The target is the single-stranded DNA binding protein from Nemalion.

Target sequence: MQYCLLTIQIMTWPEKIRISSKSIKSHFFVKLLNAKQGKECYYLSAISSGTEAETIFNSYEKGDYLIVEGNIINFITPTYSGLLLLISKEHPIFVHS

Starting binder: DEDEEFREKLLIELIEAISIALRRQGERKKRSVTISEEAVEEKIKKLQELMKEKGKISQEEILEIAKEFIKQ

Predicted structure:
């Protein structure tokens, strides 16, 4: 899967898992807003790492929209098969009203 | 090699399982946990052995292991 720029909606509260001082992950589910209607699943499990994980965990909540850079991969584990979004960078969507 | 790739898949699945377990604790409203690298390695080796013995890991098994990180 190519490196993509995607607009997403966060569908669950992000969770943070810190493993040692240098390994931080954030996990949550997302809905792809750039996905074409009539295609496959819109929902993905999403994982971000490091500074981006900390930023997402601290600054975003369920229901928020943001733009991310990352890769969508086919993820096959011993328990399931599905798509996983690996987030490399997040970009806020600023809205003034 | 393929063992390292499989280890990475197990790690990601464990991270997802920990996240699910954290979400199920909703009353605490804590959405984070810190775990040691050694504890992660221990659980990954346990999962690897389960795969070698049984050829599969059930979702219930990985969730029970993940819960051990957030009870204490």
């Amino acid at each position: 899967m190519q490196y993509c720029l995607l607009t997403i909606q966060i569908m669950t509260w992000p969770e943070k898992i810190r493993i040692s001082s240098k390994s931080i992950k954030s996990h949550f589910f997302v809905k792809l807003l750039n996905a074409k209607q009539g295609k496959e699943c819109y929902y993905l499990s999403a994982i971000s790492s490091g500074t981006e994980a900390e930023t997402i965990f601290n600054s975003y909540e369920k229901g928020d929209y943001l733009i991310v850079e990352g890769n969508i991969i086919n993820f096959i584990t011993p328990t399931y098969s599905g798509l996983l979004l690996l987030i490399s960078k997040e970009h806020p969507i600023f809205v003034h009203s | 090699d393929e063992d390292e790739e499989f280890r990475e898949k197990l790690l990601i699945e464990l991270i997802e399982a920990i996240s699910i377990a954290l979400r199920r604790q909703g009353e605490r409203k804590k959405r984070s946990v810190t775990i040691s690298e050694e504890a992660v390695e221990e659980k990954i080796k346990k999962l690897q052995e389960l795969m070698k013995e049984k050829g599969k890991i059930s979702q219930e098994e990985i969730l029970e292991i993940a819960k051990e990180f957030i009870k204490q």

All structures and binding effects here are computed, and would need experiments to confirm them.

Weaker or stronger: the binder with K9->R/I15->T/S32->G?

Much weaker, the prediction says, with no reliable pose. In the starting binder, K9 and I15 of the first helix lie against target F75 and K25, and strand residue S32 against target K16 and F57. Threonine offers less hydrophobic surface and glycine may loosen the strand, but the effects cannot be separated.

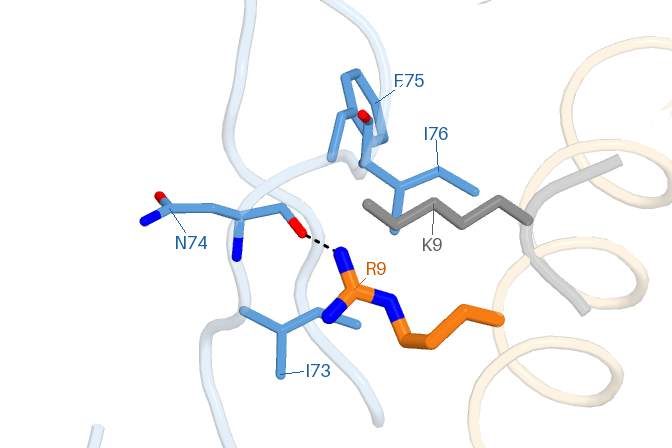
K9->R near target I73, N74, F75 and I76, with the old side chain gray, the new one orange and target residues blue. In every panel, a dashed line is a polar contact in that particular model; the text follows the consensus of the predictions, so the two can differ.

Is S32->Q/I57->V harmful or helpful?

Harmful, by the computed estimate. Binder Q32 adds a hydrogen bond to target K16, but the shorter loop residue V57 leaves target P78 and only grazes T79. Binder L10 also loses target P78, so poorer packing there may outweigh the new bond.

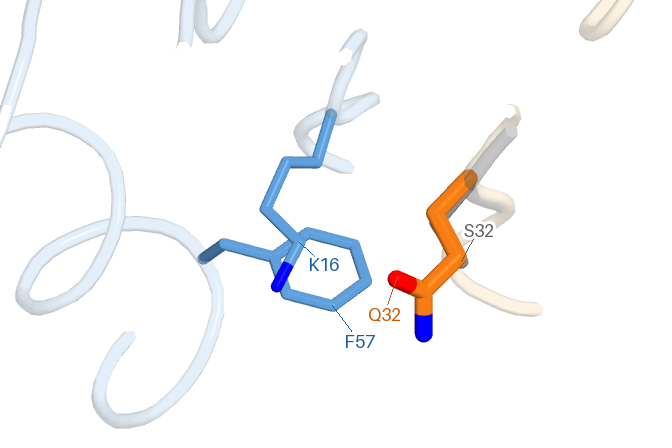
S32->Q beside target K16 and F57.

May I ask whether I57->K/S58->H is bad news for binding?

Yes, it is predicted to be. Binder I57 rests on target P78, whereas lysine finds no lasting partner, and H58 skims target T79 just as serine does. A charged side chain probably suits the nonpolar proline ring poorly.

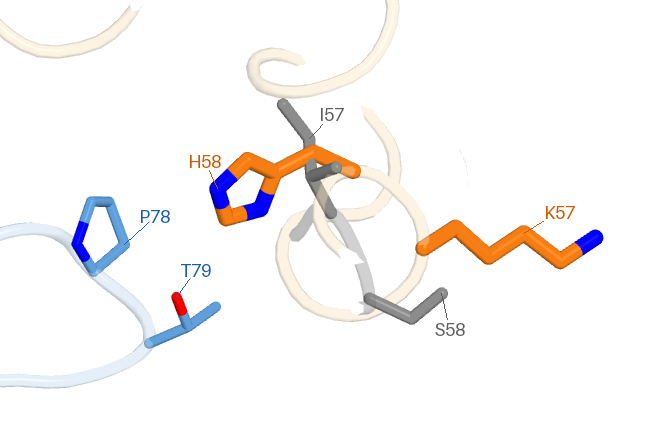
I57->K/S58->H near target P78 and T79.

Imagine the binder differing only by R31->S/V33->I. How would its affinity compare?

Higher predicted affinity, and this becomes the current lead. On the binder's strand, position 31 gives up arginine's packing on target W13, E15 and F57, and serine hydrogen-bonds to target E15 instead. I33 keeps valine's backbone pairing with target K16 and R18 and its packing on I17. Binder K30 gains target P14, perhaps using room the arginine vacates.

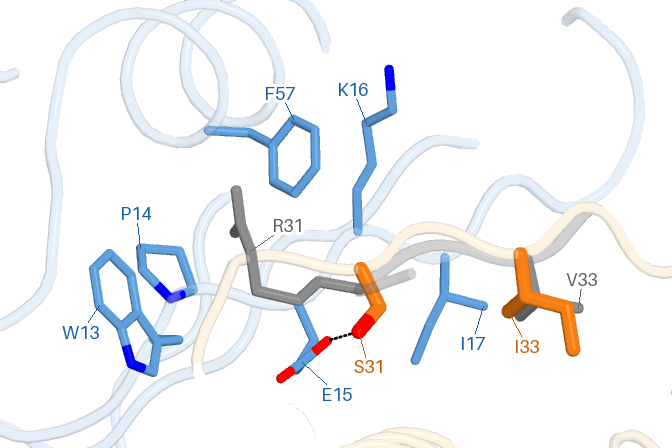
R31->S/V33->I with target W13, P14, E15, K16, I17 and F57.

In short, what is the expected effect of E27->G/V40->F/I57->V?

Little is expected to change, so the current lead stays. Binder G27 brushes target W13, and F40, in the second helix, meets target I19 as valine does. V57 again loses target P78, so that contact is either dispensable or compensated here.

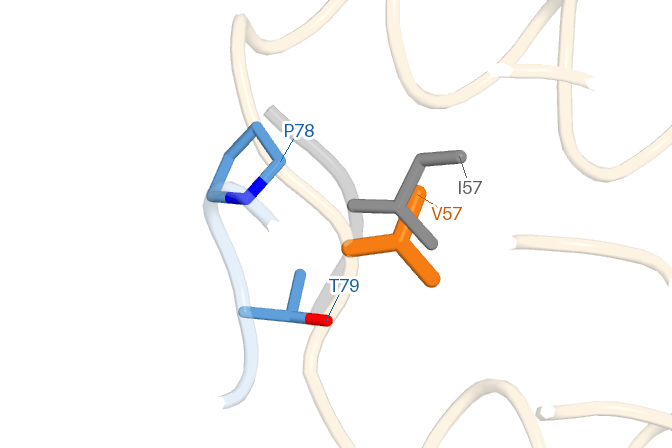
I57->V near target P78 and T79.

Would G26->N/K29->R/V40->F disrupt binding?

No, predicted binding improves, and all three substitutions join the current lead. The binder's loop residue 26 still has no stable partner, 29 still skims target W13 and E15, and 40 still meets target I19. The gain may be indirect: binder I15 now reaches target I17, and the backbone of binder E27 hydrogen-bonds to target W13.

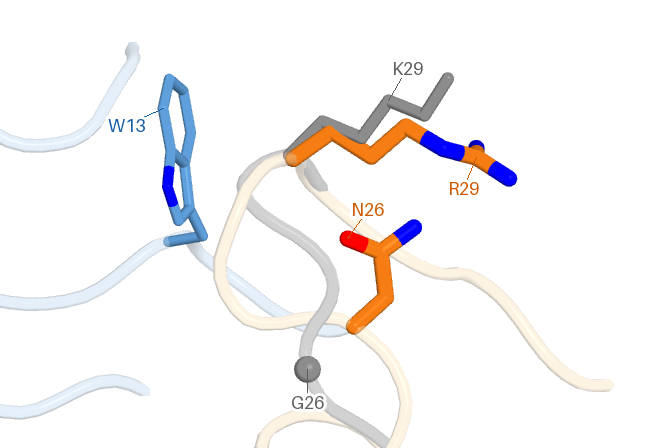
G26->N/K29->R near target W13.

Weaker or stronger: the binder with S19->L/K30->T/F40->Y?

Far weaker in the model, which finds no convincing pose. In the current lead, K30 stretches across target W13, P14 and F57 and hydrogen-bonds to the backbone of F57 and Y60, a reach threonine lacks. Leucine may also crowd target E15 and H27, where binder S19 sits, while tyrosine brings a hydroxyl near target I19.

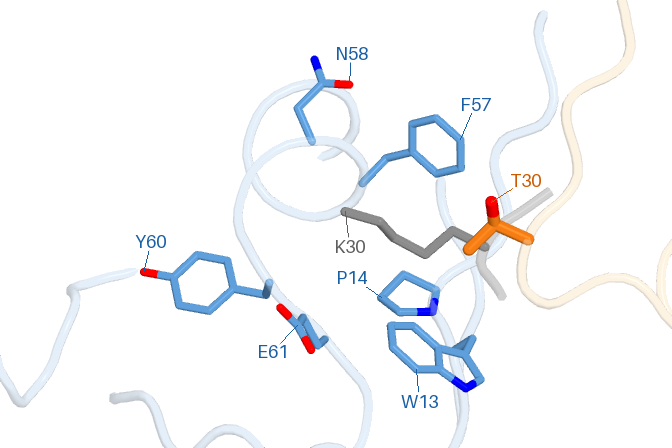
K30->T with target W13, P14, F57, N58, Y60 and E61.

Is I15->V/S19->V/E27->D harmful or helpful?

Very harmful, the prediction suggests. Binder V15 keeps target K25 but no longer reaches I17, and V19 cannot make serine's hydrogen bond to target H27. Binder D27 retains the backbone bond to target W13, but E16 loses its bond to target S45. The first helix seems less well seated.

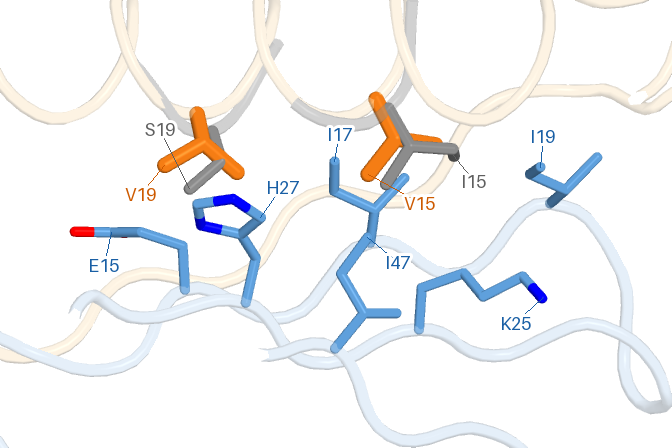
I15->V/S19->V with target E15, I17, I19, K25, H27 and I47.

Is R28->G/K56->Y bad news for binding, if I may ask?

Neither good nor bad, as predicted, and the current lead stands. Both are binder loop positions: 28 only grazes target W13 before and after, and 56 has no consistent contact. Binder E27 loses its backbone bond to target W13 at no evident cost.

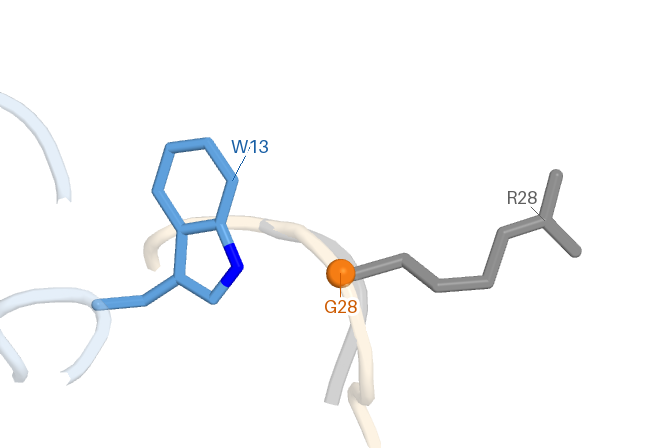
R28->G near target W13.

Suppose the current lead carries E27->I/I33->E. How would its affinity compare?

Much lower computed affinity, with no dependable pose. Binder E27 bonds to target W13 through its backbone, while I33 pairs with the target's strand and packs on its I17. Glutamate probably fits that hydrophobic spot badly, and it is a poorer strand former.

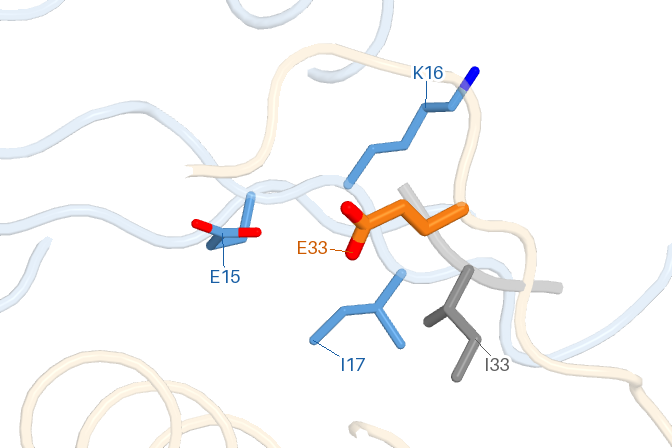
I33->E with target E15, K16 and I17.

Briefly, what should I18->Y/E27->I do to binding?

It is expected to diminish it. In the binder's first helix, Y18 adds target E15 to isoleucine's contact with I17, but neighboring S19 loses its bond to target H27, possibly displaced by the ring. Binder I27 drops the backbone bond to target W13. This milder loss hints that I33->E drives much of the previous step's damage.

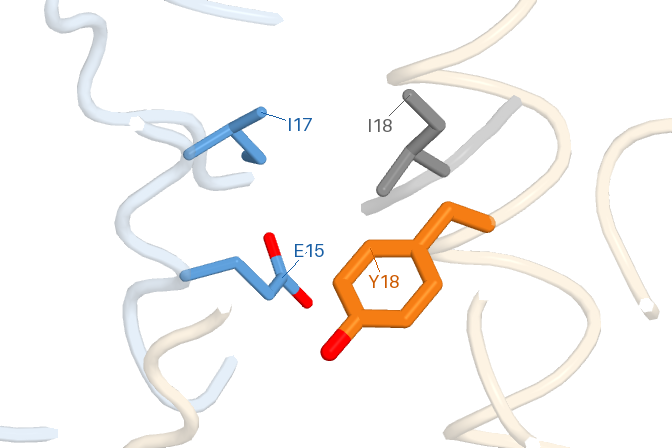
I18->Y beside target E15 and I17.

Would E13->I/K30->I disrupt binding?

Yes, severely, according to the prediction. Binder I13 trades hydrogen bonds to target T77 and T79 for packing on F75 and Y80. Binder I30 loses lysine's whole network around target W13, P14, F57 and Y60 and merely brushes E15, which makes it the likelier cause.

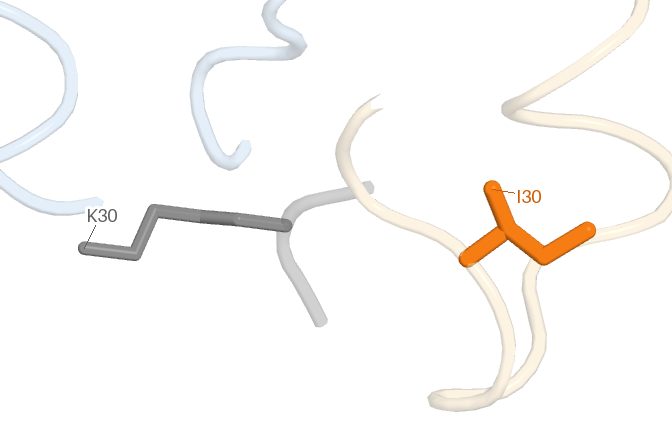
K30->I, with the old binder laid onto the new pose and no target residue close enough to be drawn.

Weaker or stronger: the binder with K9->F/I33->N/T34->E?

Predicted to be far weaker, with no trustworthy pose. Phenylalanine cannot donate binder K9's hydrogen bond to the backbone of target I76. Asparagine puts a polar group against target I17, and glutamate replaces a strand-favoring threonine that lies on target R18. Any of these could contribute.

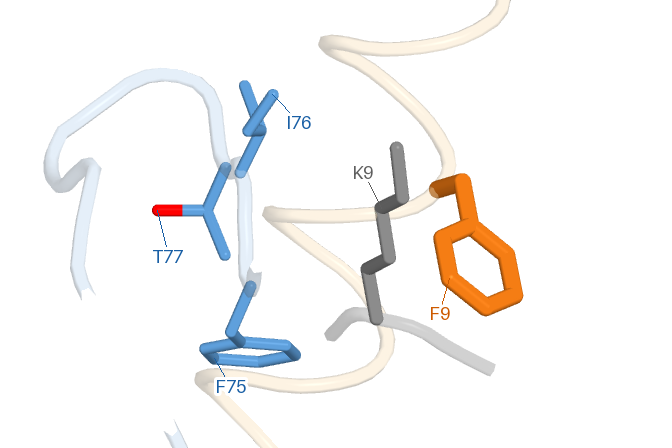
K9->F laid onto the earlier design's pose, with target F75, I76 and T77.

Is I15->L/E27->D harmful or helpful?

Strongly harmful in the model. Binder L15 still packs on target I17 and K25, and D27 keeps the backbone bond to target W13. Binder S31 loses its bonds to target E15, but S19 and R23 gain bonds to it, so the contacts do not explain so large a drop.

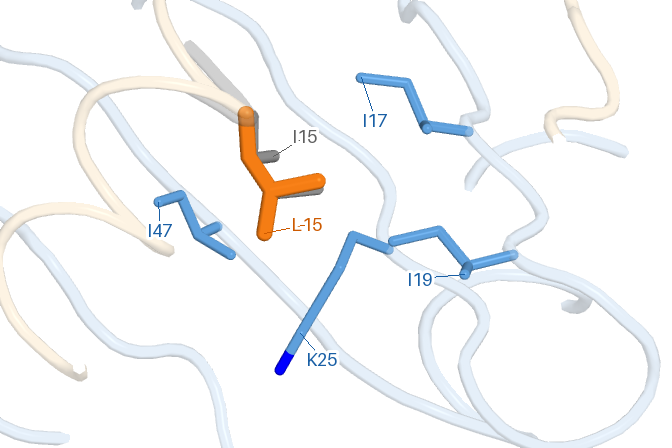
I15->L with target I17, I19, K25 and I47.

Might I ask whether L22->I/K30->D is bad news for binding?

Yes, very bad news by prediction, and no credible pose emerges. Binder L22 lies against target E15, and isoleucine is less comfortable in a helix. Aspartate is short and negative, so it should be unable to replace binder K30's bonds to the target's backbone at F57 and Y60.

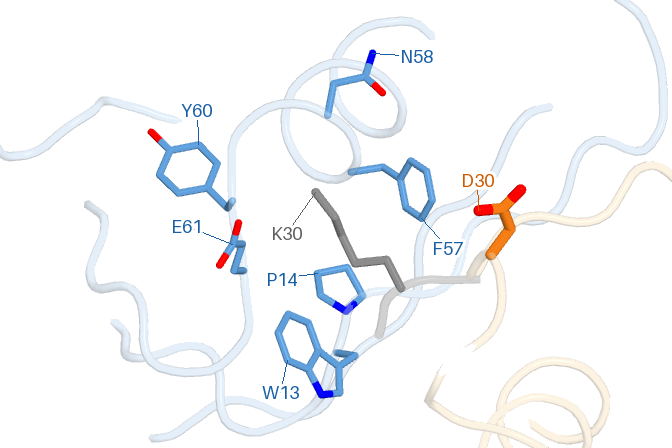
K30->D laid onto the earlier design's pose, with target W13, P14, F57, N58, Y60 and E61.

Picture the current lead with only I12->M/I35->Q changed. How would its affinity compare?

Far lower modelled affinity, and the pose becomes uncertain. Binder I12 packs on target F75, and I35 pairs its backbone with target R18. Both replacements are more flexible and glutamine is polar, which may unsettle the helix contact or the strand.

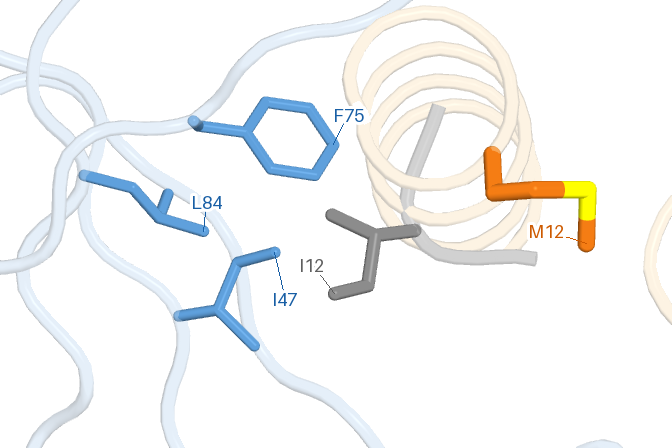
I12->M laid onto the earlier design's pose, with target I47, F75 and L84.

What is the expected effect of E13->P/S19->P/S31->T?

A large loss of binding is expected. The pose shifts: binder P13 loses target T77 and T79, and P19 moves from target E15 and H27 to I17, K25 and I47. Binder T31 still bonds to target E15. Prolines lack the backbone hydrogen a helix needs, so they probably distort it.

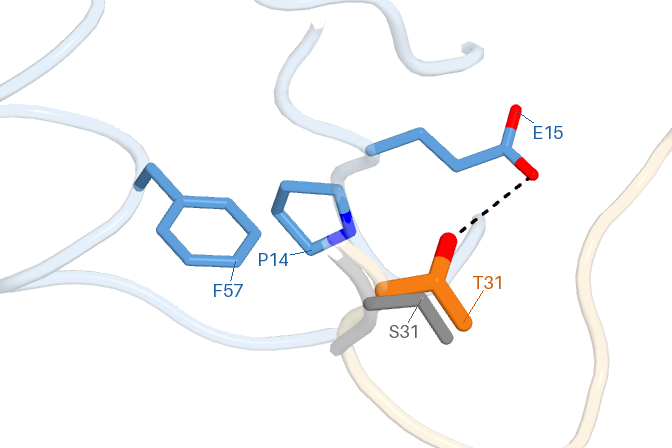
S31->T with target P14, E15 and F57.

Would S19->T/R28->Y/S31->K disrupt binding?

Yes, predicted binding falls sharply. Binder T19 keeps the bond to target H27 and adds contact with I17, while Y28, like arginine, just skims target W13. Binder K31 keeps its backbone bonds but loses serine's side-chain bond to target E15. That loss, or extra bulk at 19, may be responsible.

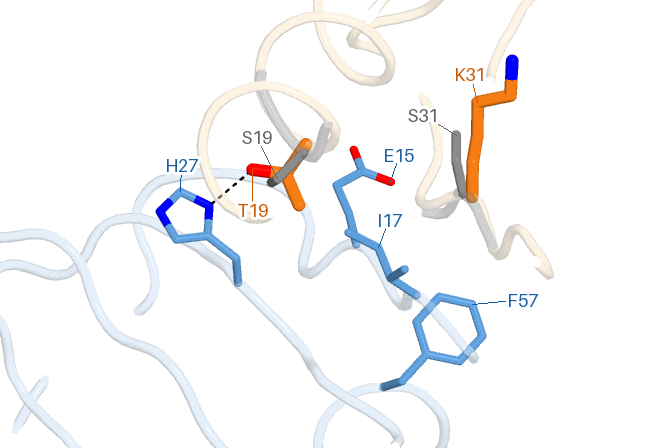
S19->T/S31->K with target E15, I17, H27 and F57.

Weaker or stronger: the binder with F6->M/E13->L/S19->A?

Stronger by prediction, and all three substitutions are kept. Binder M6 lets go of target P78, L13 exchanges hydrogen bonds to target T77 and T79 for packing on F75, and A19 fits against target E15 and H27 without serine's hydrogen bond. Binder I20 now reaches target F29, and R23 forms a salt bridge with target E15. Leucine and alanine both favor helices and may seat this one better, though none of the three is tested alone.

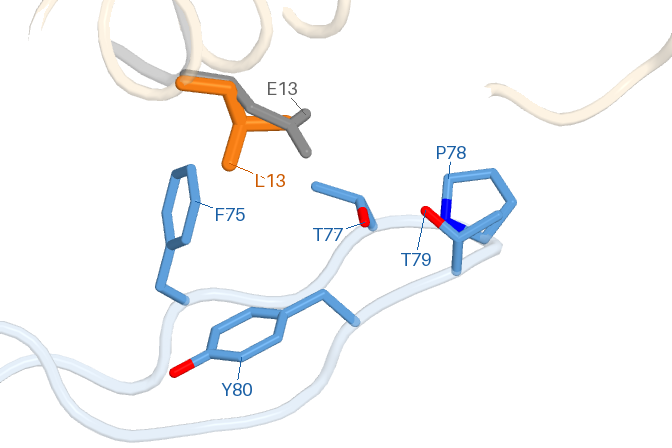
E13->L with target F75, T77, P78, T79 and Y80.

Which design comes out best overall?

The one carrying F6->M/E13->L/S19->A/G26->N/K29->R/R31->S/V33->I/V40->F, which is predicted to bind far better than the start, with a confidently modelled interface.

Final binder: DEDEEMREKLLILLIEAIAIALRRQNERRKSSITISEEAFEEKIKKLQELMKEKGKISQEEILEIAKEFIKQ

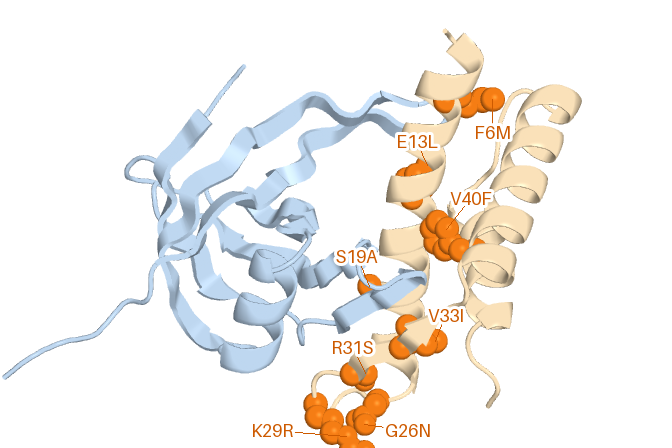
The whole final complex, with the target pale blue, the binder pale orange and side chains that differ from the start as orange spheres.

What does this target want from a binder?

The predictions favor a helix lying across the target's strands and a short strand pairing with its K16 and R18. Because substitutions are tested in groups, preferences at single positions are inferences.

On the binder's helix, they favor hydrophobic side chains at 12 and 13 against target F75, isoleucine at 15 and 18 against target I17, and a small residue at 19. Binder K9, E16 and R23 supply polar links to target I76, S45 and E15. In the binder's loop, lysine at 30 spans target W13, P14 and F57 and bonds to the nearby backbone. On its strand, the favored pattern is serine at 31 for target E15 and branched hydrophobic residues at 33 and 35, while F40 in the second helix covers target I19.

The predictions argue against prolines in the binder's first helix, anything larger than serine at 19, replacing I15 or K30, and polar side chains at 33 or 35. Binder positions 28 and 56 appear to leave the most freedom.